Interviewer: A lysine stands out in this otherwise largely acidic site on the ribonuclease VapC. The target sequence is: MKIVLDTNVLVAAMIARGVCADLFERVIADHELMLSPHILGEFERVMISKFKFDKARVERSLALFRRVGQIVMPEPLAEPVCRDRDDDAVLALAQSSGADCLVTGDDDLLILGSFRRIPIISPRTFLTFEPLHDAE

The starting antibody Fv is: VH: QVQLQQSGADLVRPGASVKLSCTASGFVDISSKTHWVKQRPEQGLEWIGRIKPFNDSTKYAPKFQDKATLTADTSSNTAYLQLSSLTSEDTAVYYCGRGFSLESWGQGTTLTVSS VL: DIVMTQSQKLMSTSVGDRVSITCKASQIVNKFLAWYQQKPGQSPKPLIYLASIRYTGVPDRFTGSGSGTDFTLTINNVQSDDLADYFCLQGHQYPDTFGAGTKLELK

This is the structural model for those sequences.
């Protein structure tokens, strides 16, 4: 599947073991991680300014993301959808990349349930999610 | 289930500042927002604002924009509400909440502003 | 700011009755409407989100309905434990805003 991980999920995955770290490992192993310059830029700012990681450490994480993910330049949404502009940037990536789901902890995104038939789910829901299987 | 523990009751003088805390335990996700709510018997419930712990992004109700400052410490799973230039109008119970549509609420902190 | 109006401030009922508590928004809030129960000296307890979805552990005698601007919390087969204040919250537009509440009491 093509998966968009919101910035908050990527940050959580890199700062501690837990649900988001397990999620990240599963996505890079079994799925396609879809990324944008917006997500990578926000990740870098947050890791440096809030979590005080040195620049070299953050650049190694960004290099990993570029190696294991696909960078997409999304078209902006035609109209605002969310009350927070950064959330619209994530929706734009999900639409432009043809994502199969968007994983986030942001309540403003989660409350939508879906966007253009793209499910919006929590990290915990993703780990318990059982994808539809073809009959074999 | 997230459990929220708030700091204890506080009695402060007018003009001072106070910092109330809200510590999450159990299943905790830094991507969830922490909200703050003020309750007075005659004024009902008032939403103060919310913070996203992962990047410190905040939104405030206009009434509280110059009164409240929200911060978060992800290493301790603690959110803070700082109230400045206290007056008797700030006497209230203050709640924190987290999760989808405020699924979890703290027990509340009673703040009394008295000379 | 979106104003949330609960026109009934106090409702008297009997055990076993069906009660409907209303909440009206001054602007469209779509389905971004939640309901809470609060008893004296306690923090609010979540009941309903997205206008109609019960939180885990909420008895099915509590139902939410409506969309847009007009919302209803219905309590079927009222129990004595249901005596409390009930209020709505919209989360569609900043700032989030609460209704003033409806107190449910026994006759």
């Amino acid at each position: 599947m093509k998966i968009v991980l919101d910035t908050n999920v990527l940050v959580a995955a890199m700062i501690a073991r837990g649900v988001c770290a397990d999620l990240f490992e599963r996505v890079i192993a079994d799925h396609e991680l879809m990324l944008s310059p917006h997500i990578l830029g926000e990740f870098e700012r947050v890791m440096i300014s809030k979590f005080k990681f040195d620049k070299a450490r953050v650049e190694r994480s960004l290099a990993l993301f570029r190696r294991v993910g696909q960078i997409v330049m999304p078209e902006p949404l035609a109209e605002p959808v969310c009350r927070d502009r950064d959330d619209d940037a994530v929706l734009a990536l999900a639409q432009s990349s043809g994502a199969d789901c968007l994983v986030t902890g942001d309540d403003d995104l989660l409350i939508l349930g879906s966007f253009r038939r793209i499910p919006i789910i929590s990290p915990r829901t993703f780990l318990t999610f059982e994808p539809l299987h073809d009959a074999e | 289930q997230v459990q929220l523990q708030q700091s204890g009751a506080d009695l402060v003088r007018p003009g001072a500042s106070v910092k109330l805390s809200c510590t999450a335990s159990g299943f905790v996700d830094i991507s969830s927002k922490t909200h703050w709510v003020k309750q007075r018997p005659e004024q009902g419930l008032e939403w103060i604002g919310r913070i996203k712990p992962f990047n410190d992004s905040t939104k405030y109700a206009p009434k509280f924009q110059d009164k409240a400052t929200l911060t978060a410490d992800t290493s301790s799973n603690t959110a803070y509400l700082q109230l400045s230039s206290l007056t008797s109008e700030d006497t209230a119970v203050y709640y924190c909440g987290r999760g989808f549509s405020l699924e979890s609420w703290g027990q509340g902190t009673t703040l009394t502003v008295s000379s | 700011d979106i104003v949330m109006t609960q026109s009934q401030k106090l409702m008297s009922t009997s055990v076993g009755d069906r009660v409907s508590i209303t909440c009206k928004a001054s602007q469209i809030v779509n389905k971004f409407l939640a309901w809470y129960q609060q008893k004296p000296g306690q923090s609010p307890k979540p009941l309903i989100y997205l206008a109609s979805i019960r939180y885990t552990g909420v008895p099915d005698r509590f139902t939410g309905s409506g969309s847009g601007t007009d919302f209803t919390l219905t309590i079927n087969n009222v129990q004595s434990d249901d005596l409390a204040d009930y209020f709505c919250l919209q989360g569609h537009q900043y700032p989030d805003t609460f209704g003033a509440g409806t107190k449910l009491e026994l006759k």

What meets that lysine?

Designer: Target Lys50 forms a salt bridge with H:Asp56 and hydrogen bonds to the backbone of H:Pro53 and H:Ala72. Every structure and binding verdict here is computed, not measured. H: and L: mark the binder's heavy and light chains, unprefixed residues are the target's, and numbering runs sequentially along each chain. Each step is compared with the parent sequence, the best design so far.

Interviewer: What comes of tyrosine in place of H:Phe27, with asparagine in place of H:Gly99?

Designer: H:Phe27, in CDR-H1, rests against Val19 and Arg124, while H:Gly99, in CDR-H3, grazes Asp107. Computed binding holds level, so the parent sequence stays. Tyrosine keeps only Arg124 and asparagine adds little. The H:Ala72 bond to Lys50 and the H:Phe100 contact with Asp107 disappear without evident cost.

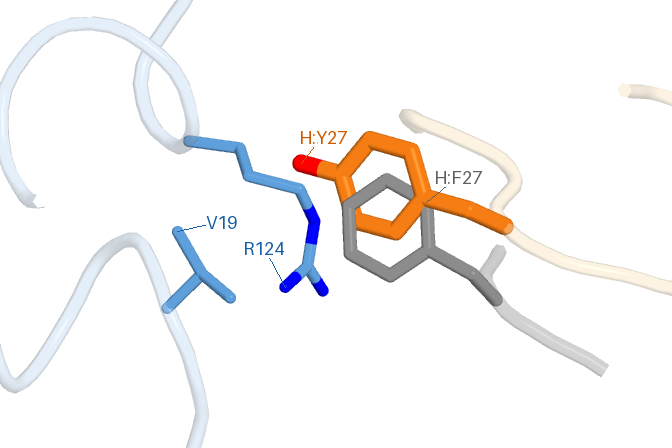
Tyrosine in place of H:Phe27 near Val19 and Arg124, with the old side chain gray, the new one orange and target residues blue. These views use one predicted model apiece and draw its polar contacts as dashes; some don't hold up in repeat predictions, and the text doesn't count them.

Interviewer: And serine in place of H:Phe54, with tryptophan in place of H:Asp56?

Designer: Both lie in CDR-H2, where H:Phe54 contacts Thr7, Asn8, Val11 and Glu42, and H:Asp56 pairs with Lys50. This is a far poorer predicted binder, with no reliable placement on the target. Losing the ring, the charge or both could be responsible.

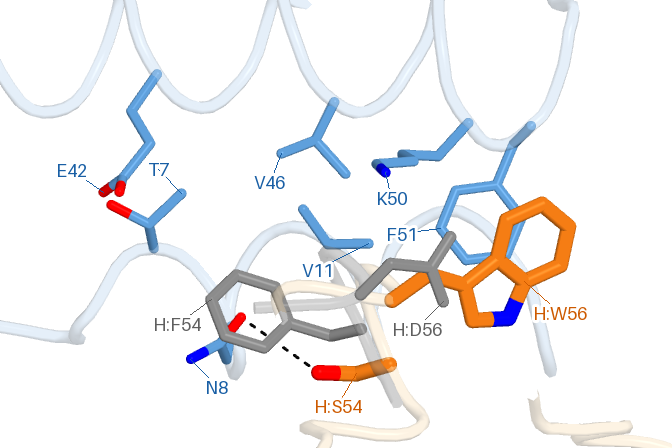
Serine in place of H:Phe54 and tryptophan in place of H:Asp56, with Asn8, Glu42 and Lys50.

Interviewer: What about arginine in place of H:Lys52?

Designer: That CDR-H2 lysine forms salt bridges with Asp84, Asp87 and Asp106. The prediction hardly moves, and lysine stays. Arginine makes the same bridges, suggesting that either positive side chain suits this acidic cluster.

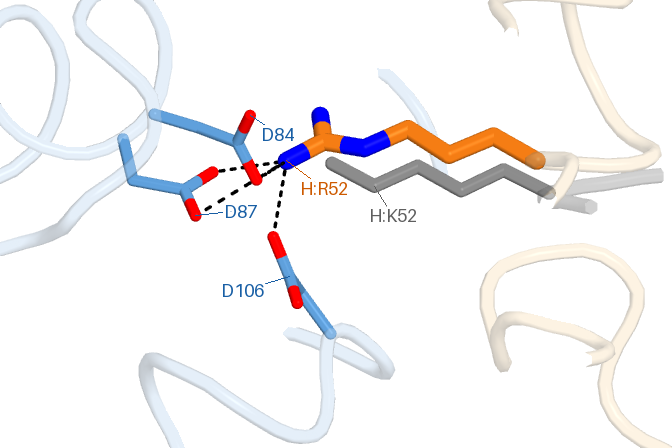
Arginine in place of H:Lys52, with Asp84, Asp87 and Asp106.

Interviewer: Glycine in place of H:Asp56?

Designer: This substitution alters only the side chain paired with Lys50. Computed binding goes down sharply. No dependable structure emerges, but lost charge pairing and a looser loop are plausible causes.

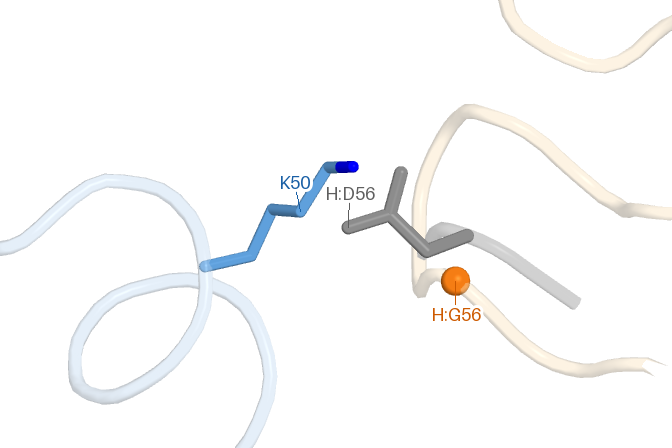
Glycine in place of H:Asp56, with Lys50.

Interviewer: How about glutamate in place of H:Ser31, with proline in place of H:Lys33?

Designer: In CDR-H1, H:Ser31 touches Asn8 and Gly105, and H:Lys33 bridges to Asp106 and Asp108. The modelled interface deteriorates badly. Glutamate keeps serine's contacts, proline lies against Asp107 without those bridges, and L:Tyr94 loses its hydrogen bond to Asp84. Added negative charge near the aspartates may hurt, as may proline's constrained backbone; this step cannot separate them.

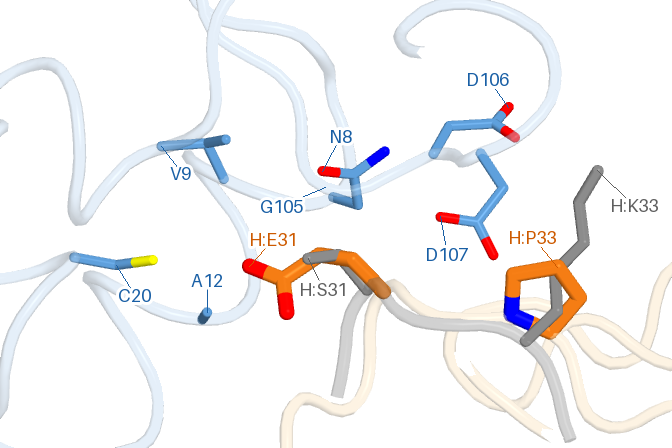
Glutamate in place of H:Ser31 and proline in place of H:Lys33, with Asn8, Gly105, Asp106 and Asp107.

Interviewer: Tyrosine in place of H:Gly99?

Designer: The glycine only brushes Asp107. Computed binding is essentially unchanged, and so is the parent sequence. Tyrosine scarcely reaches Asp107 either, so this position seems to contribute little.

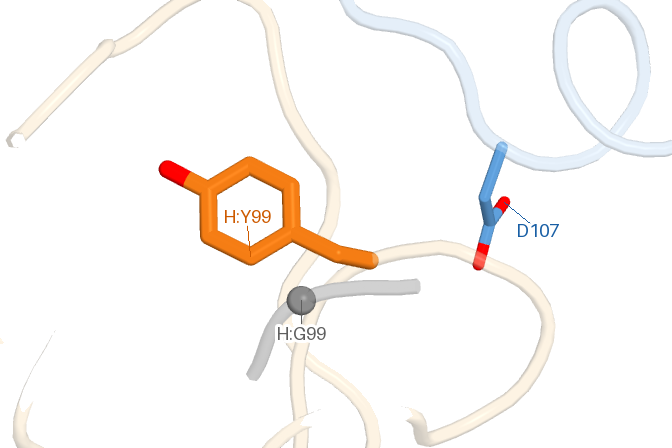
Tyrosine in place of H:Gly99, with Asp107.

Interviewer: What of alanine in place of H:Ser31, with tyrosine in place of H:Phe54?

Designer: The serine sits against Asn8 and Gly105, the phenylalanine against Thr7, Asn8, Val11 and Glu42. The result is a better predicted binder and becomes the parent sequence. Alanine keeps the same neighbours, while tyrosine retains Thr7 and Asn8, gives up Val11 and hydrogen bonds to Glu42. That bond could explain the gain, though neither substitution appears alone.

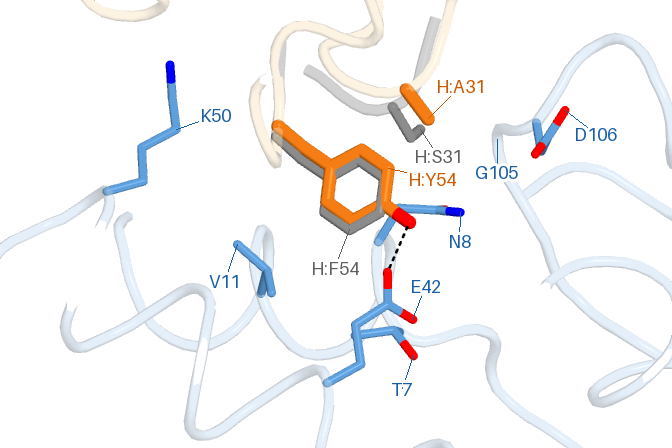
Tyrosine in place of H:Phe54 and alanine in place of H:Ser31, with Thr7, Asn8, Glu42 and Gly105.

Interviewer: And serine in place of H:Lys33?

Designer: That removes the lysine bridging to Asp106 and Asp108. Computed binding goes up, and serine is carried forward. It makes a backbone hydrogen bond with Asp107, and L:Phe32 gains contact with Leu112. A small residue may let the loop settle better, and unlike proline it retains a backbone NH.

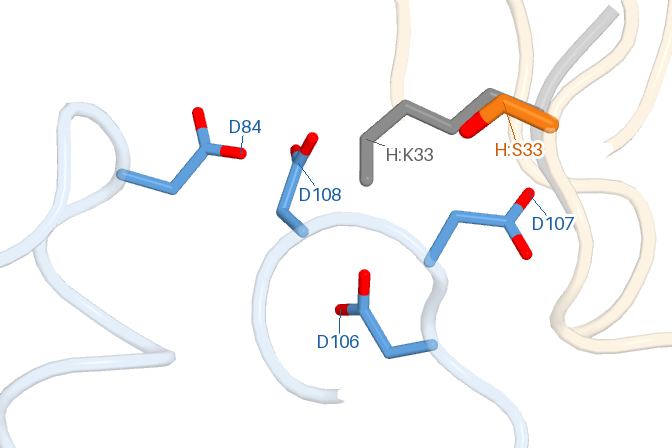
Serine in place of H:Lys33, with Asp106, Asp107 and Asp108.

Interviewer: Asparagine in place of H:Asp56, with arginine in place of L:Tyr94?

Designer: H:Asp56 pairs with Lys50, while L:Tyr94, in CDR-L3, lies against Arg83 and hydrogen bonds to Asp84. By the model, this variant is much less likely to bind. Asparagine trades the salt bridge for a hydrogen bond. Arginine bridges to Asp84 and Asp108 but sits close to Arg83, which loses its bonds to L:Gly91 and L:Asp96. Both that repulsion and the missing charge at Lys50 may contribute.

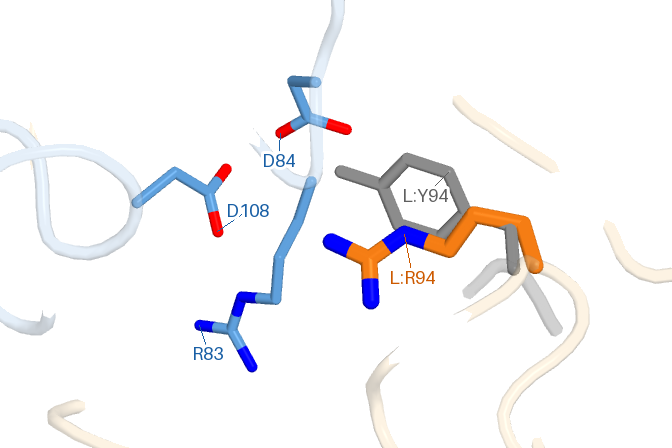
Arginine in place of L:Tyr94, with Arg83, Asp84 and Asp108.

Interviewer: What does leucine in place of H:Tyr54 do?

Designer: The tyrosine contacts Thr7 and Asn8 and bonds to Glu42. Computed binding goes down steeply. Leucine retains only Asn8, which suggests that hydrophobicity alone cannot replace the ring's reach and its hydroxyl.

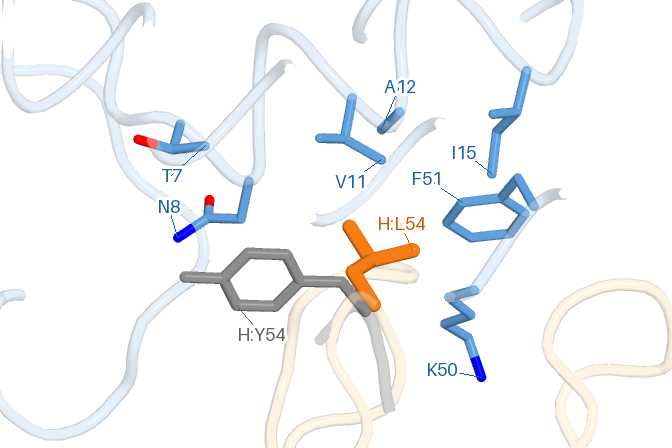
Leucine in place of H:Tyr54, with Thr7, Asn8 and Val11.

Interviewer: Threonine in place of H:Ser32?

Designer: This CDR-H1 serine hydrogen bonds to Asp107. The modelled interface improves, and threonine joins the parent sequence. It only skims Gly105 and Asp107, but H:Ser33 gains a hydrogen bond to Asp107, and H:Ala31 and H:Lys52 close against Asp106, although L:Phe32 leaves Leu112. The benefit looks indirect, perhaps from the branched side chain shaping the loop.

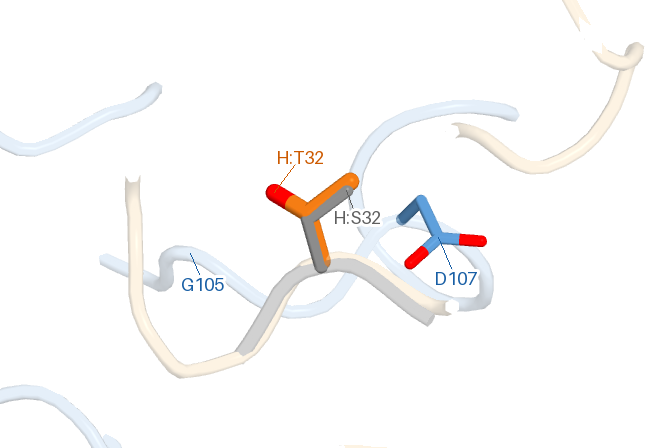
Threonine in place of H:Ser32, with Gly105 and Asp107.

Interviewer: How about tyrosine in place of H:Asp56?

Designer: The aspartate still leans on Lys50 and pairs with its charge. This variant is a poorer predicted binder. Tyrosine touches the lysine, but the salt bridge goes, along with the backbone bonds from H:Pro53 and H:Ala72. Every replacement here removes the negative charge and fares worse, alone or paired, so that charge probably matters.

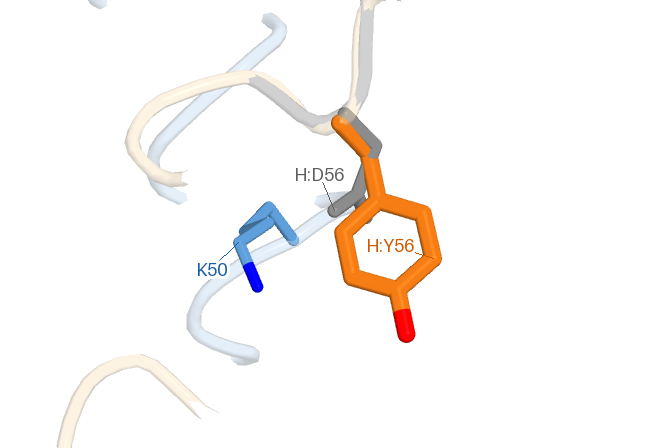
Tyrosine in place of H:Asp56, with Lys50.

Interviewer: Glutamate in place of H:Asp29?

Designer: This CDR-H1 aspartate rests on Gly105. Computed binding stays about level, and aspartate remains. Glutamate makes the same contact, so its extra length apparently offers little.

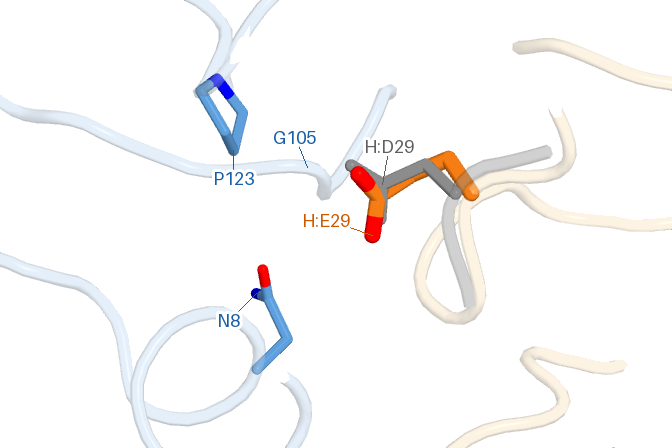
Glutamate in place of H:Asp29, with Asn8, Gly105 and Pro123.

Interviewer: And glycine in place of H:Ala31?

Designer: The alanine touches Asn8, Gly105 and Asp106. The variant is about as likely to bind, by the model, so alanine stays. Glycine's contacts are faint, but H:Thr32 now hydrogen bonds to the Gly105 backbone and H:Ile30 reaches Val11, possibly compensating.

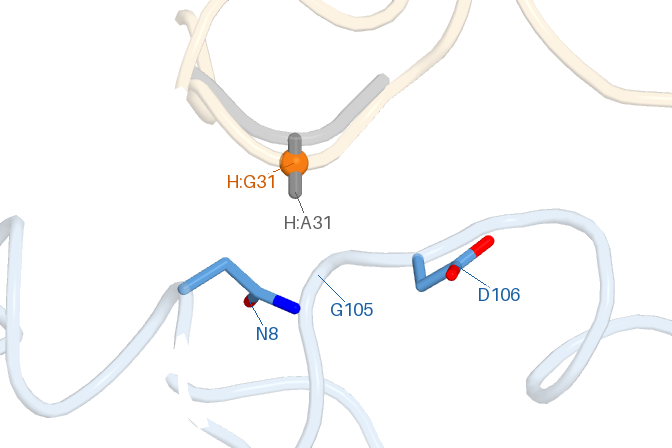
Glycine in place of H:Ala31, with Asn8, Gly105 and Asp106.

Interviewer: Tryptophan in place of L:Tyr94?

Designer: The tyrosine covers Arg83 and Asp84, hydrogen bonding to the latter. The prediction is much the same, and tyrosine is kept. Tryptophan holds only Arg83, so the Asp84 bond seems dispensable with this larger ring.

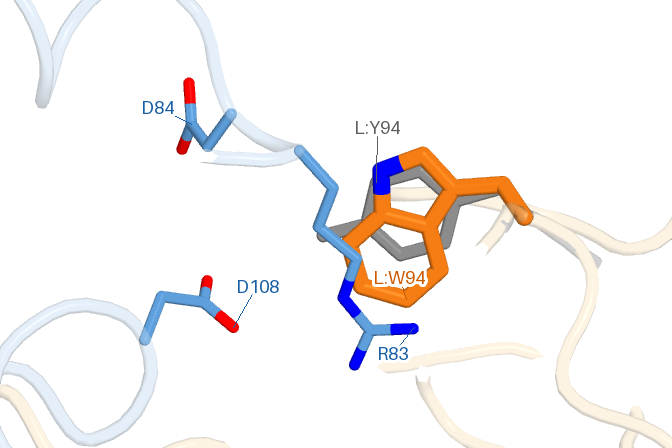
Tryptophan in place of L:Tyr94, with Arg83, Asp84 and Asp108.

Interviewer: What about phenylalanine in place of H:Ile30, with tryptophan in place of L:Gly91?

Designer: H:Ile30, in CDR-H1, meets Ala12 on a target helix, and the backbone of L:Gly91, in CDR-L3, bonds to Arg83. The modelled interface deteriorates greatly. Both contacts survive, and the rings add Ile15 and Ile111 respectively. However, H:Asp29 leaves Gly105, H:Ala31 leaves Asp106, and H:Ser33 loses its backbone bond with Asp107. Bulk at either position may displace CDR-H1.

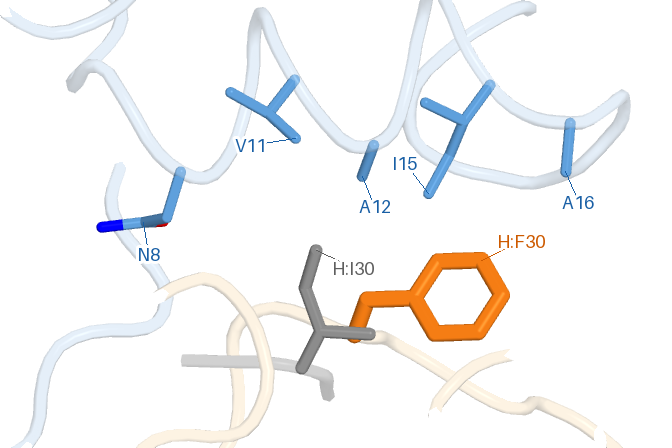
Phenylalanine in place of H:Ile30, with Ala12 and Ile15.

Interviewer: Which design ranks highest overall?

Designer: The one carrying H:Ala31, H:Thr32, H:Ser33 and H:Tyr54. It is a far better predicted binder than the start, with a confidently modelled interface. Its sequence is: VH: QVQLQQSGADLVRPGASVKLSCTASGFVDIATSTHWVKQRPEQGLEWIGRIKPYNDSTKYAPKFQDKATLTADTSSNTAYLQLSSLTSEDTAVYYCGRGFSLESWGQGTTLTVSS VL: DIVMTQSQKLMSTSVGDRVSITCKASQIVNKFLAWYQQKPGQSPKPLIYLASIRYTGVPDRFTGSGSGTDFTLTINNVQSDDLADYFCLQGHQYPDTFGAGTKLELK

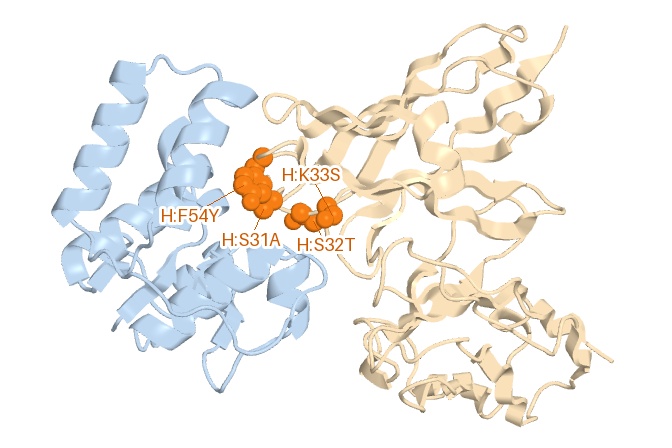
The whole final complex, with the target pale blue, the binder pale orange and side chains that differ from the start as orange spheres.

Interviewer: So what does this target want from a binder?

Designer: In CDR-H2, the predictions favor aspartate at H:56 for Lys50, an aromatic ring at H:54, where tyrosine can bond to Glu42, and lysine or arginine at H:52 for the aspartate cluster. Against Gly105 to Asp107, they favor small, uncharged residues: alanine or glycine at H:31, threonine at H:32 and serine at H:33.

Arg83 is met by an aromatic residue at L:94, the L:Gly91 backbone and L:Asp96. H:Phe100, L:Phe32 and L:Leu50 cover Ile111, though no step varies them.

The predictions argue against removing the charge at H:56 or the ring at H:54. Less certainly, because the substitutions come in pairs, they disfavor glutamate at H:31, proline at H:33, arginine at L:94 and large rings at H:30 or L:91.